User: The target is a universal stress protein from Halorhabdus: MQVLVGVGGTERSFGALEGALERARQAGDEVAVAVFDDPSATLTREQVRDRISTILEEYDRDVKLQDIDGDPGSQLVQVAENGEFDQLVLGDGNRTPMGKIQLDSIAQFVLFNSHVTVKLVR
The starting nanobody, numbered sequentially along its chain, is: QVQLQESGGGLVQAGGSLRLSCKASGITVSTAIVTWYRQAPGKERELVALISGRRNVITVDSVKGRFTISRDNVQNTVYLEMNNLKPEDTAVYYCNAIGRYGGDQYWGQGTQVTVSS

The two are predicted to dock like this:
């Protein structure tokens, strides 16, 4: 299975990458990473890339990284579809008060517009 | 007027099955993001499963393999098939819908699922 992981700098996006790499070890998935600027995160693009590099070293995996410029939602969908990925994985959302979990705007856009299967990691 | 009506909850023994239904009016389930959430007593509401579009079916790991979300576009209804139920699945289950335009969320009133040991 070819899996694209979107990493925008939230802890859930890093957790999504770790989960995808673990599944790839067990099931033989091919993993690629799309790096984008998530407005809900505080890390710079370079800090996100550094954290990804650390994670990749821990899993001893060689994956392709792609920087996303422009609108993250539309670019993630376009990369996933043009690359013929089987799955697009995103970290999802912030903890919500009173038990409401809000899908963030990037996740909503991807879910509305993607023909590629979407997985959200909470 | 968007309305979401949940049904199918109840009391069931551990290992049993239930099918929840979310019948929508005023919003078309085939073009919406429809999500089942649950809230156990004293806990935060959590996402269980969602369906959007042809390929966007998501189920959280804690219920993967046991719960299946599906959609009937003719009846404008989303289902949550729950198998091999466990006491920790006990919660109020809520249907949520987000329409493609406008971004508004809509919630049902919830249906109680109780799994006895």
């Amino acid at each position: 299975m070819q899996v694209l992981v979107g990493v925008g700098g939230t802890e859930r996006s890093f957790g999504a990458l770790e989960g995808a790499l673990e599944r790839a070890r067990q099931a033989g998935d091919e993993v690629a990473v799309a790096v984008f600027d998530d407005p809900s995160a505080t890390l710079t693009r370079e800090q996100v890339r550094d954290r990804i590099s650390t994670i990749l070293e821990e899993y001893d995996r060689d994956v392709k990284l792609q920087d996303i410029d422009g609108d993250p939602g539309s670019q993630l969908v376009q990369v996933a579809e043009n690359g013929e990925f089987d799955q697009l994985v995103l970290g999802d959302g912030n903890r919500t008060p009173m038990g409401k979990i809000q899908l963030d705007s990037i996740a909503q856009f991807v879910l509305f517009n993607s023909h590629v299967t979407v997985k959200l990691v909470r | 007027q968007v309305q979401l009506q949940e049904s199918g909850g109840g009391l069931v023994q551990a290992g049993g099955s239930l099918r929840l239904s979310c019948k929508a009016s005023g919003i078309t389930v085939s073009t919406a993001i429809v999500t089942w959430y649950r809230q156990a007593p004293g806990k935060e509401r959590e996402l269980v499963a969602l369906i959007s579009g042809r390929r966007n079916v998501i189920t959280v790991d804690s219920v993967k393999g046991r719960f299946t979300i599906s959609r009937d576009n003719v009846q404008n209804t989303v289902y949550l098939e729950m198998n091999n139920l466990k006491p920790e699945d006990t919660a109020v289950y809520y249907c949520n819908a987000i329409g493609r335009y406008g971004g508004d969320q809509y919630w049902g009133q919830g249906t109680q699922v109780t799994v006895s040991s």
Where do they meet?

Expert: The nanobody's CDRs cover a target helix bearing Q108, L111, F112 and N113, and a strand bearing V118 and L120. Its framework reaches the target's loop residues I101 and R95. Nothing here is measured: all structures and effects on binding are computed.

User: What does I33->L + N56->W do to the nanobody?

Expert: Predicted binding is much weaker. Originally, I33 in CDR1 rests against the target's Q108, L111 and F112, while N56 in CDR2 hydrogen-bonds to the backbone of V118. The variant cannot be placed reliably. Tryptophan may be too bulky there, but the two replacements cannot be judged separately.

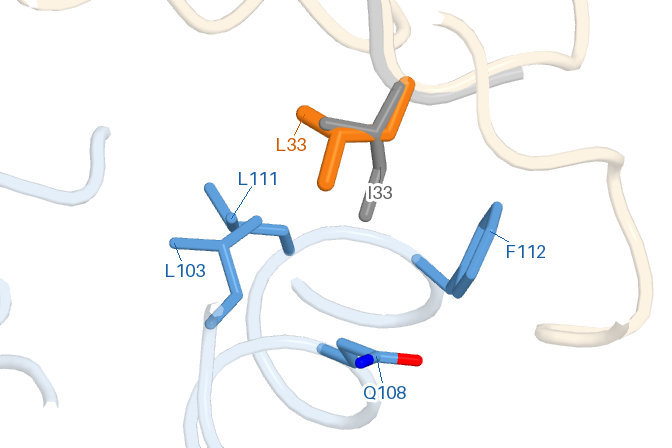
I33->L is overlaid on the earlier pose near target L103, Q108, L111 and F112, with the old side chain gray, the new one orange and the target's residues blue. The close-ups each come from a single predicted structure, whose polar contacts are dashed; the text counts only contacts that most of the models share.

User: And I33->M + R55->Y + I98->F?

Expert: Predicted affinity falls. I98 in CDR3 shares the target's Q108 and F112 with I33, whereas R55 in CDR2 has no lasting contact. Longer or bulkier side chains might fit the helix poorly, though no dependable pose shows this.

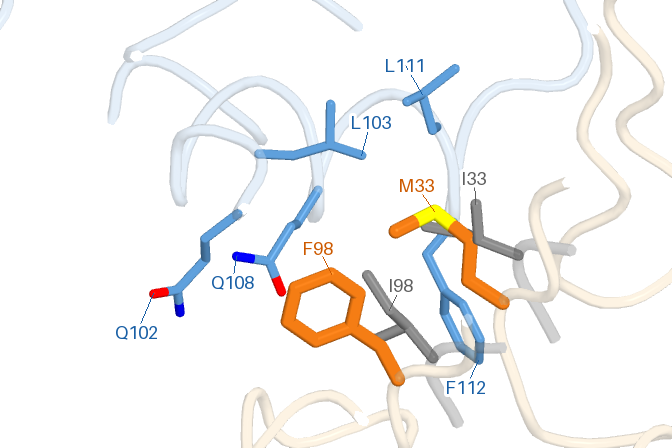
I33->M and I98->F beside target Q108, L111 and F112.

User: What about I33->L + R55->G?

Expert: This is expected to be a far weaker binder, with an uncertain position on the target. Leucine reshapes a helix contact and glycine may loosen CDR2, but the contacts cannot settle the cause.

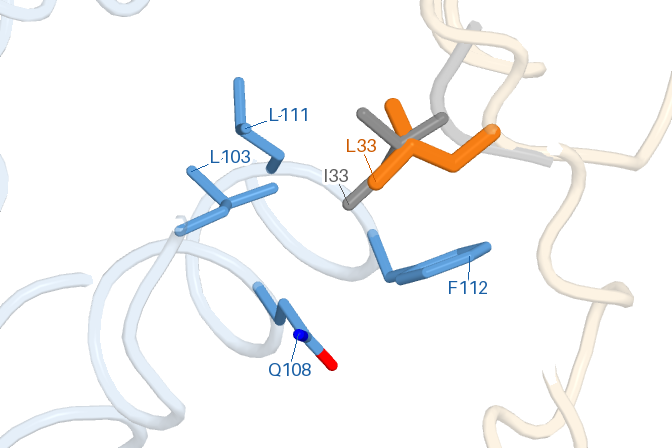
I33->L near target L103, Q108, L111 and F112.

User: How does S52->A + R55->I fare?

Expert: The modelled interaction gets weaker, and no clear pose emerges. S52 in CDR2 hydrogen-bonds to the backbone of the target's L111. Alanine lacks the necessary hydroxyl, a plausible cost, although R55 changes too.

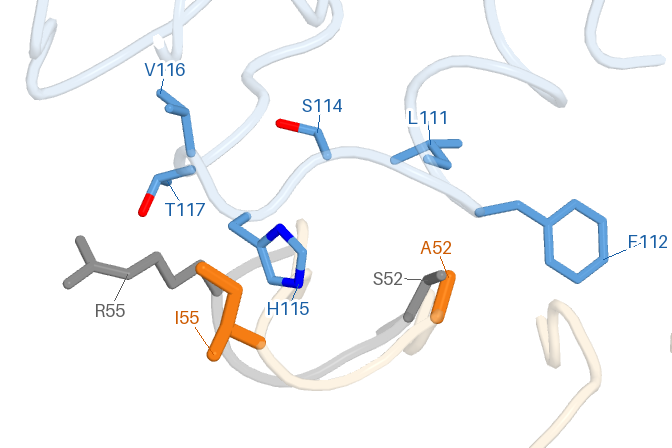
S52->A and R55->I by target L111, F112 and S114 through T117.

User: And I98->T + G99->Y, both in CDR3?

Expert: The pair is expected to reduce affinity. Threonine offers the target's Q108 and F112 less hydrophobic surface, and tyrosine puts a ring where glycine only grazes F112. Either could matter, as the new arrangement is unresolved.

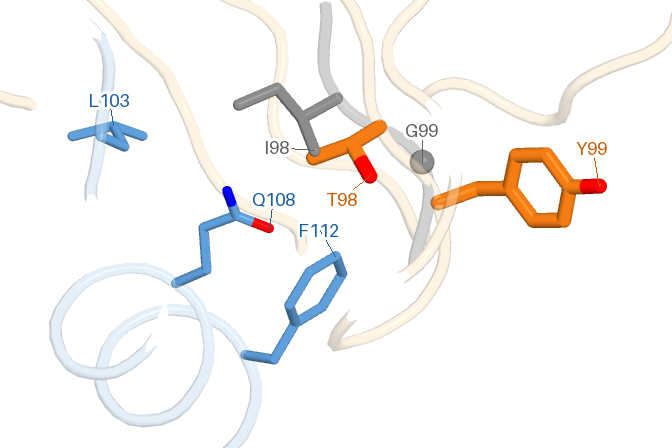
I98->T and G99->Y with target L103, Q108 and F112.

User: What happens with A32->D + I58->W + R100->M?

Expert: Predicted affinity falls sharply, with no trustworthy pose. A32 in CDR1 brushes the target's F112, a hydrophobic neighbor that may not suit a charge. I58 in CDR2 leans on L120, where tryptophan could crowd. Methionine cannot reproduce the side-chain hydrogen bonding of R100 in CDR3, which reaches N113 and the F112 backbone.

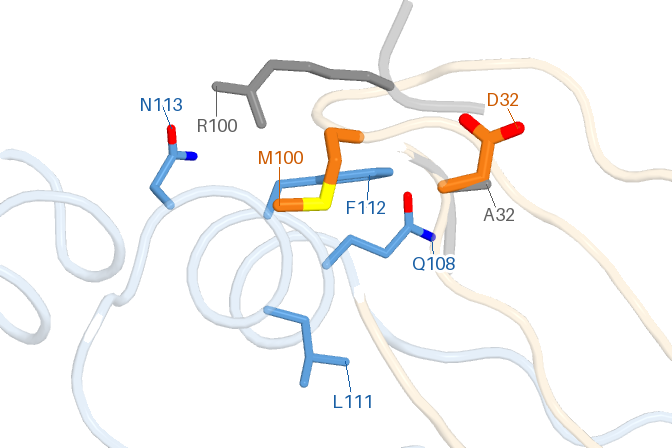
A32->D and R100->M overlaid on the earlier pose near target F112 and N113.

User: And S52->W + R100->P?

Expert: Predicted binding is far weaker. Both original residues hydrogen-bond to the target helix. A large ring and a proline probably disrupt those bonds, but the variant's placement is too uncertain to tell.

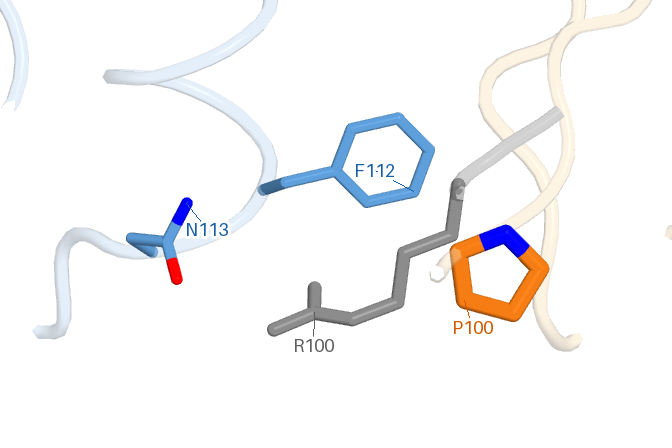
R100->P next to target F112 and N113.

User: What does R54->N + N56->Q do in CDR2?

Expert: Predicted affinity rises greatly. R54 has no stable contact, but N54 lies against the target's F112 and hydrogen-bonds to the backbone of N113 and S114. Q56 keeps the V118 contacts, touches L111 and adds backbone bonds to S114 and V116. Amides can both donate and accept hydrogen bonds, which likely suits this exposed backbone, and glutamine reaches farther than asparagine. Both replacements enter the working design.

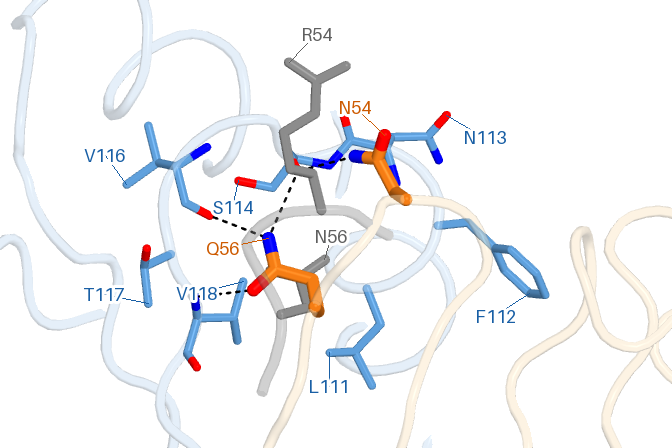
R54->N and N56->Q along target L111 through S114 and V116 through V118.

User: From that working design, what about S52->F + N54->R?

Expert: The modelled interaction gets weaker. F52 touches the target's L111 but cannot keep serine's hydrogen bond, and the restored arginine again finds no regular partner. Q56 also loses L111 and its bond to S114. A new bond from the binder's G103 backbone to Q108 apparently does not compensate.

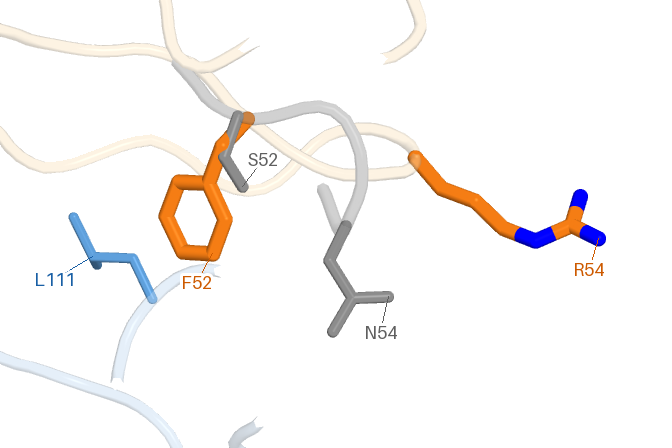
S52->F and N54->R near target L111, with the earlier binder overlaid on the new pose.

User: And I33->L + Q105->R?

Expert: This is expected to be a weaker binder. L33 keeps isoleucine's partners and adds the target's L103. In CDR3, R105 retains glutamine's contact with Q102 and gains hydrogen bonds to it and to the L103 backbone. These added contacts leave the decline unexplained.

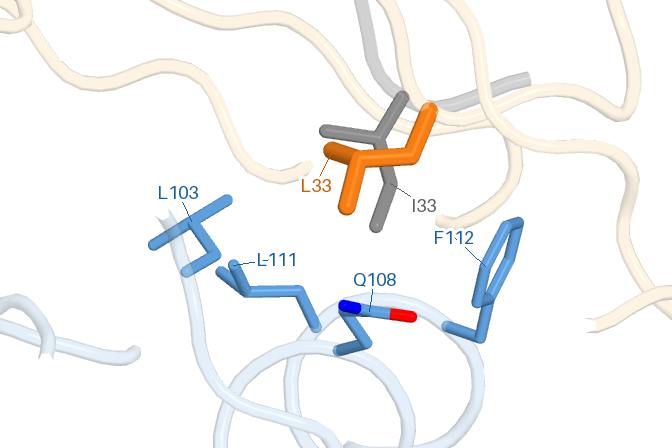
I33->L among target L103, Q108, L111 and F112.

User: How about L50->V + Q56->T?

Expert: Predicted binding is weaker. L50 in CDR2 sits against the target's L111, which the shorter valine only skims. T56 holds none of glutamine's contacts, probably for lack of reach, and N54 loses F112 and S114. R55 picks up backbone bonds to S114 and V116, seemingly not enough.

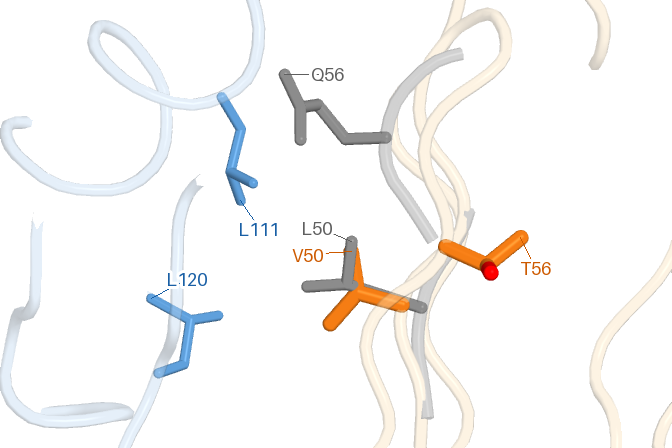
L50->V and Q56->T near target L111 and L120, with the earlier binder overlaid on the new pose.

User: And L50->F + R100->K?

Expert: These are expected to reduce affinity greatly, and the binder has no well-defined placement. Phenylalanine may crowd the target's L111, while lysine keeps the charge but loses the flat guanidinium group of R100, a residue that lies against F112.

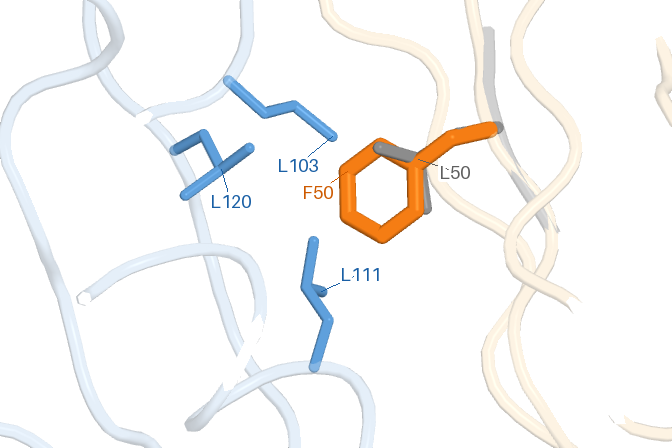
L50->F overlaid on the earlier pose beside target L103, L111 and L120.

User: What about L50->A + R100->D?

Expert: Predicted affinity falls steeply. A50 no longer reaches the target's L111, and the short, negative D100 hardly meets F112. New contacts form, including the binder's L47 with L103 and Y101 with Q108, but the lost cover on the helix probably matters more.

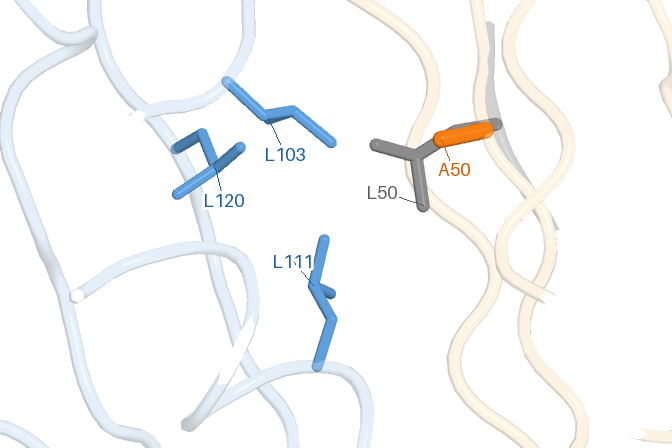
L50->A near target L103, L111 and L120.

User: And N54->L + I98->L?

Expert: The modelled interaction gets weaker. L54 lies along the target's F112 through H115, but its side chain cannot make asparagine's backbone bonds. L98 keeps Q108 while losing L103 and F112. Lost hydrogen bonding and altered shape could both contribute.

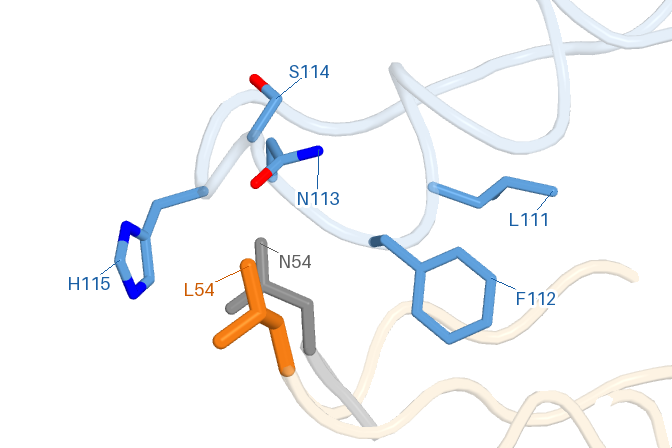
N54->L against target L111 through H115.

User: What does N54->S + I98->P give?

Expert: Predicted binding is much weaker, without a convincing pose. Serine may be too short to bridge the target's N113 and S114, and proline could distort CDR3 where isoleucine meets the helix.

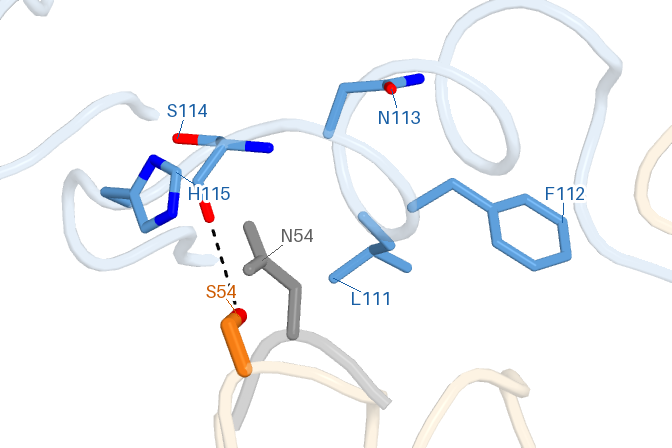
N54->S beside target L111 through H115.

User: And G102->N + D104->V in CDR3?

Expert: The pair is expected to enhance affinity and joins the working design. Neither position touches the target consistently, before or after, although the binder's S52 now also nestles against L111. Replacing a flexible glycine and removing a charge might settle the loop, but direct contacts do not explain the gain.

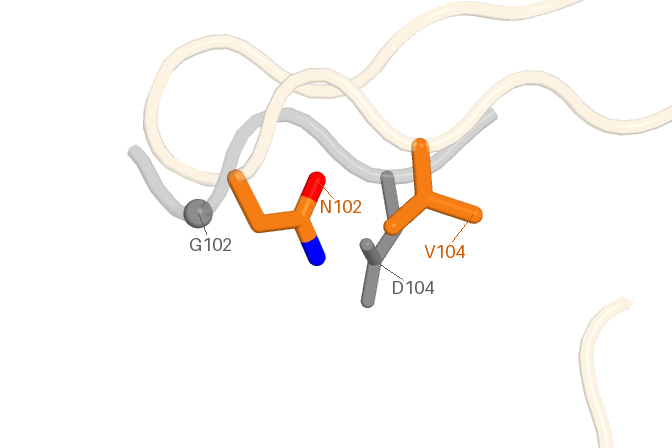
G102->N and D104->V, with no target residue close enough to draw.

User: On that background, how does I33->L + S52->T + G99->L fare?

Expert: It is expected to be a much weaker binder. L33 trades the target's Q108 for L103, and L99, like glycine, scarcely touches F112. T52 still meets L111 but loses the backbone bond, perhaps because its extra methyl turns the hydroxyl away. A salt bridge between the binder's D61 and the target's K119 also disappears.

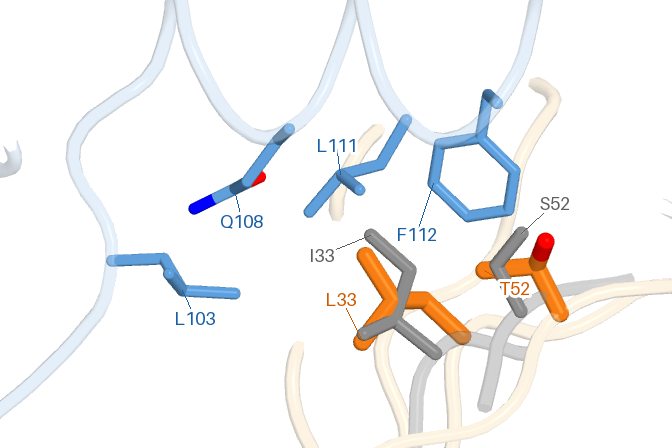
I33->L and S52->T by target L103, Q108, L111 and F112.

User: And I33->L + G53->P + Y101->P?

Expert: Predicted affinity rises, and this becomes the working design. G53 in CDR2 and Y101 in CDR3 have no persistent contacts, but P53 rests on the target's F112 and P101 on F109 and F112. Proline rings can pack well against aromatics and may stiffen the loops. L33 keeps L111 and F112 but releases Q108, while the binder's L47 and L50 gain L103. The D61 salt bridge and R100's bond to the F112 backbone are lost. I33->L also appears in variants predicted to be weaker, so its own contribution is unclear.

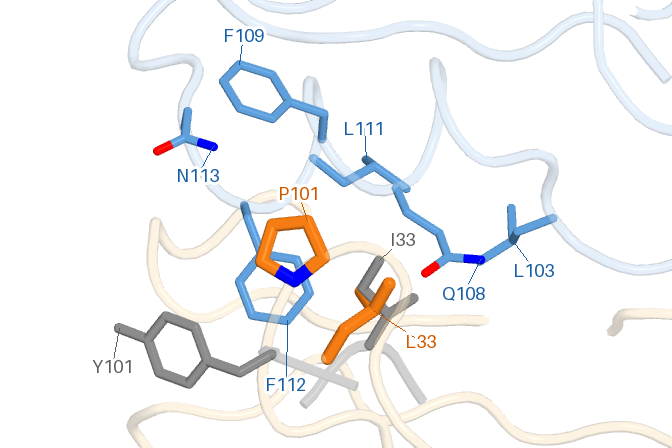
I33->L and Y101->P near target Q108, F109, L111 and F112.

User: Which design is best overall?

Expert: The one carrying I33->L + G53->P + R54->N + N56->Q + Y101->P + G102->N + D104->V. Its predicted binding is far stronger than the starting nanobody's, with moderate confidence in the interface.
Its sequence is: QVQLQESGGGLVQAGGSLRLSCKASGITVSTALVTWYRQAPGKERELVALISPNRQVITVDSVKGRFTISRDNVQNTVYLEMNNLKPEDTAVYYCNAIGRPNGVQYWGQGTQVTVSS

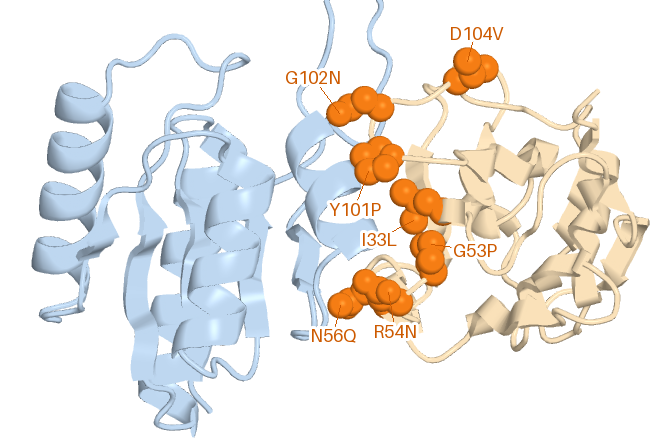
The whole final complex, with the target pale blue, the binder pale orange and side chains that differ from the start as orange spheres.

User: What does this target want from a binder?

Expert: The predictions favor compact hydrophobic cover on the helix: the binder's L33, L50, P53 and P101 against the target's F109, L111 and F112. L47 and I58 extend it to L103 and L120.

They also favor neutral polar side chains that reach the target's backbone from L111 to V118: serine at binder position 52, asparagine at 54 and glutamine at 56. At the edges, the binder's E44 pairs with R95, N102 meets S105 and Q108, and Q105 hydrogen-bonds to Q102.

They disfavor variants that replace S52, swap out the amides at 54 and 56, shrink or enlarge L50, or change I98 or R100. Every trial combines replacements, so these preferences are inferred, and extra contacts alone do not ensure stronger predicted binding.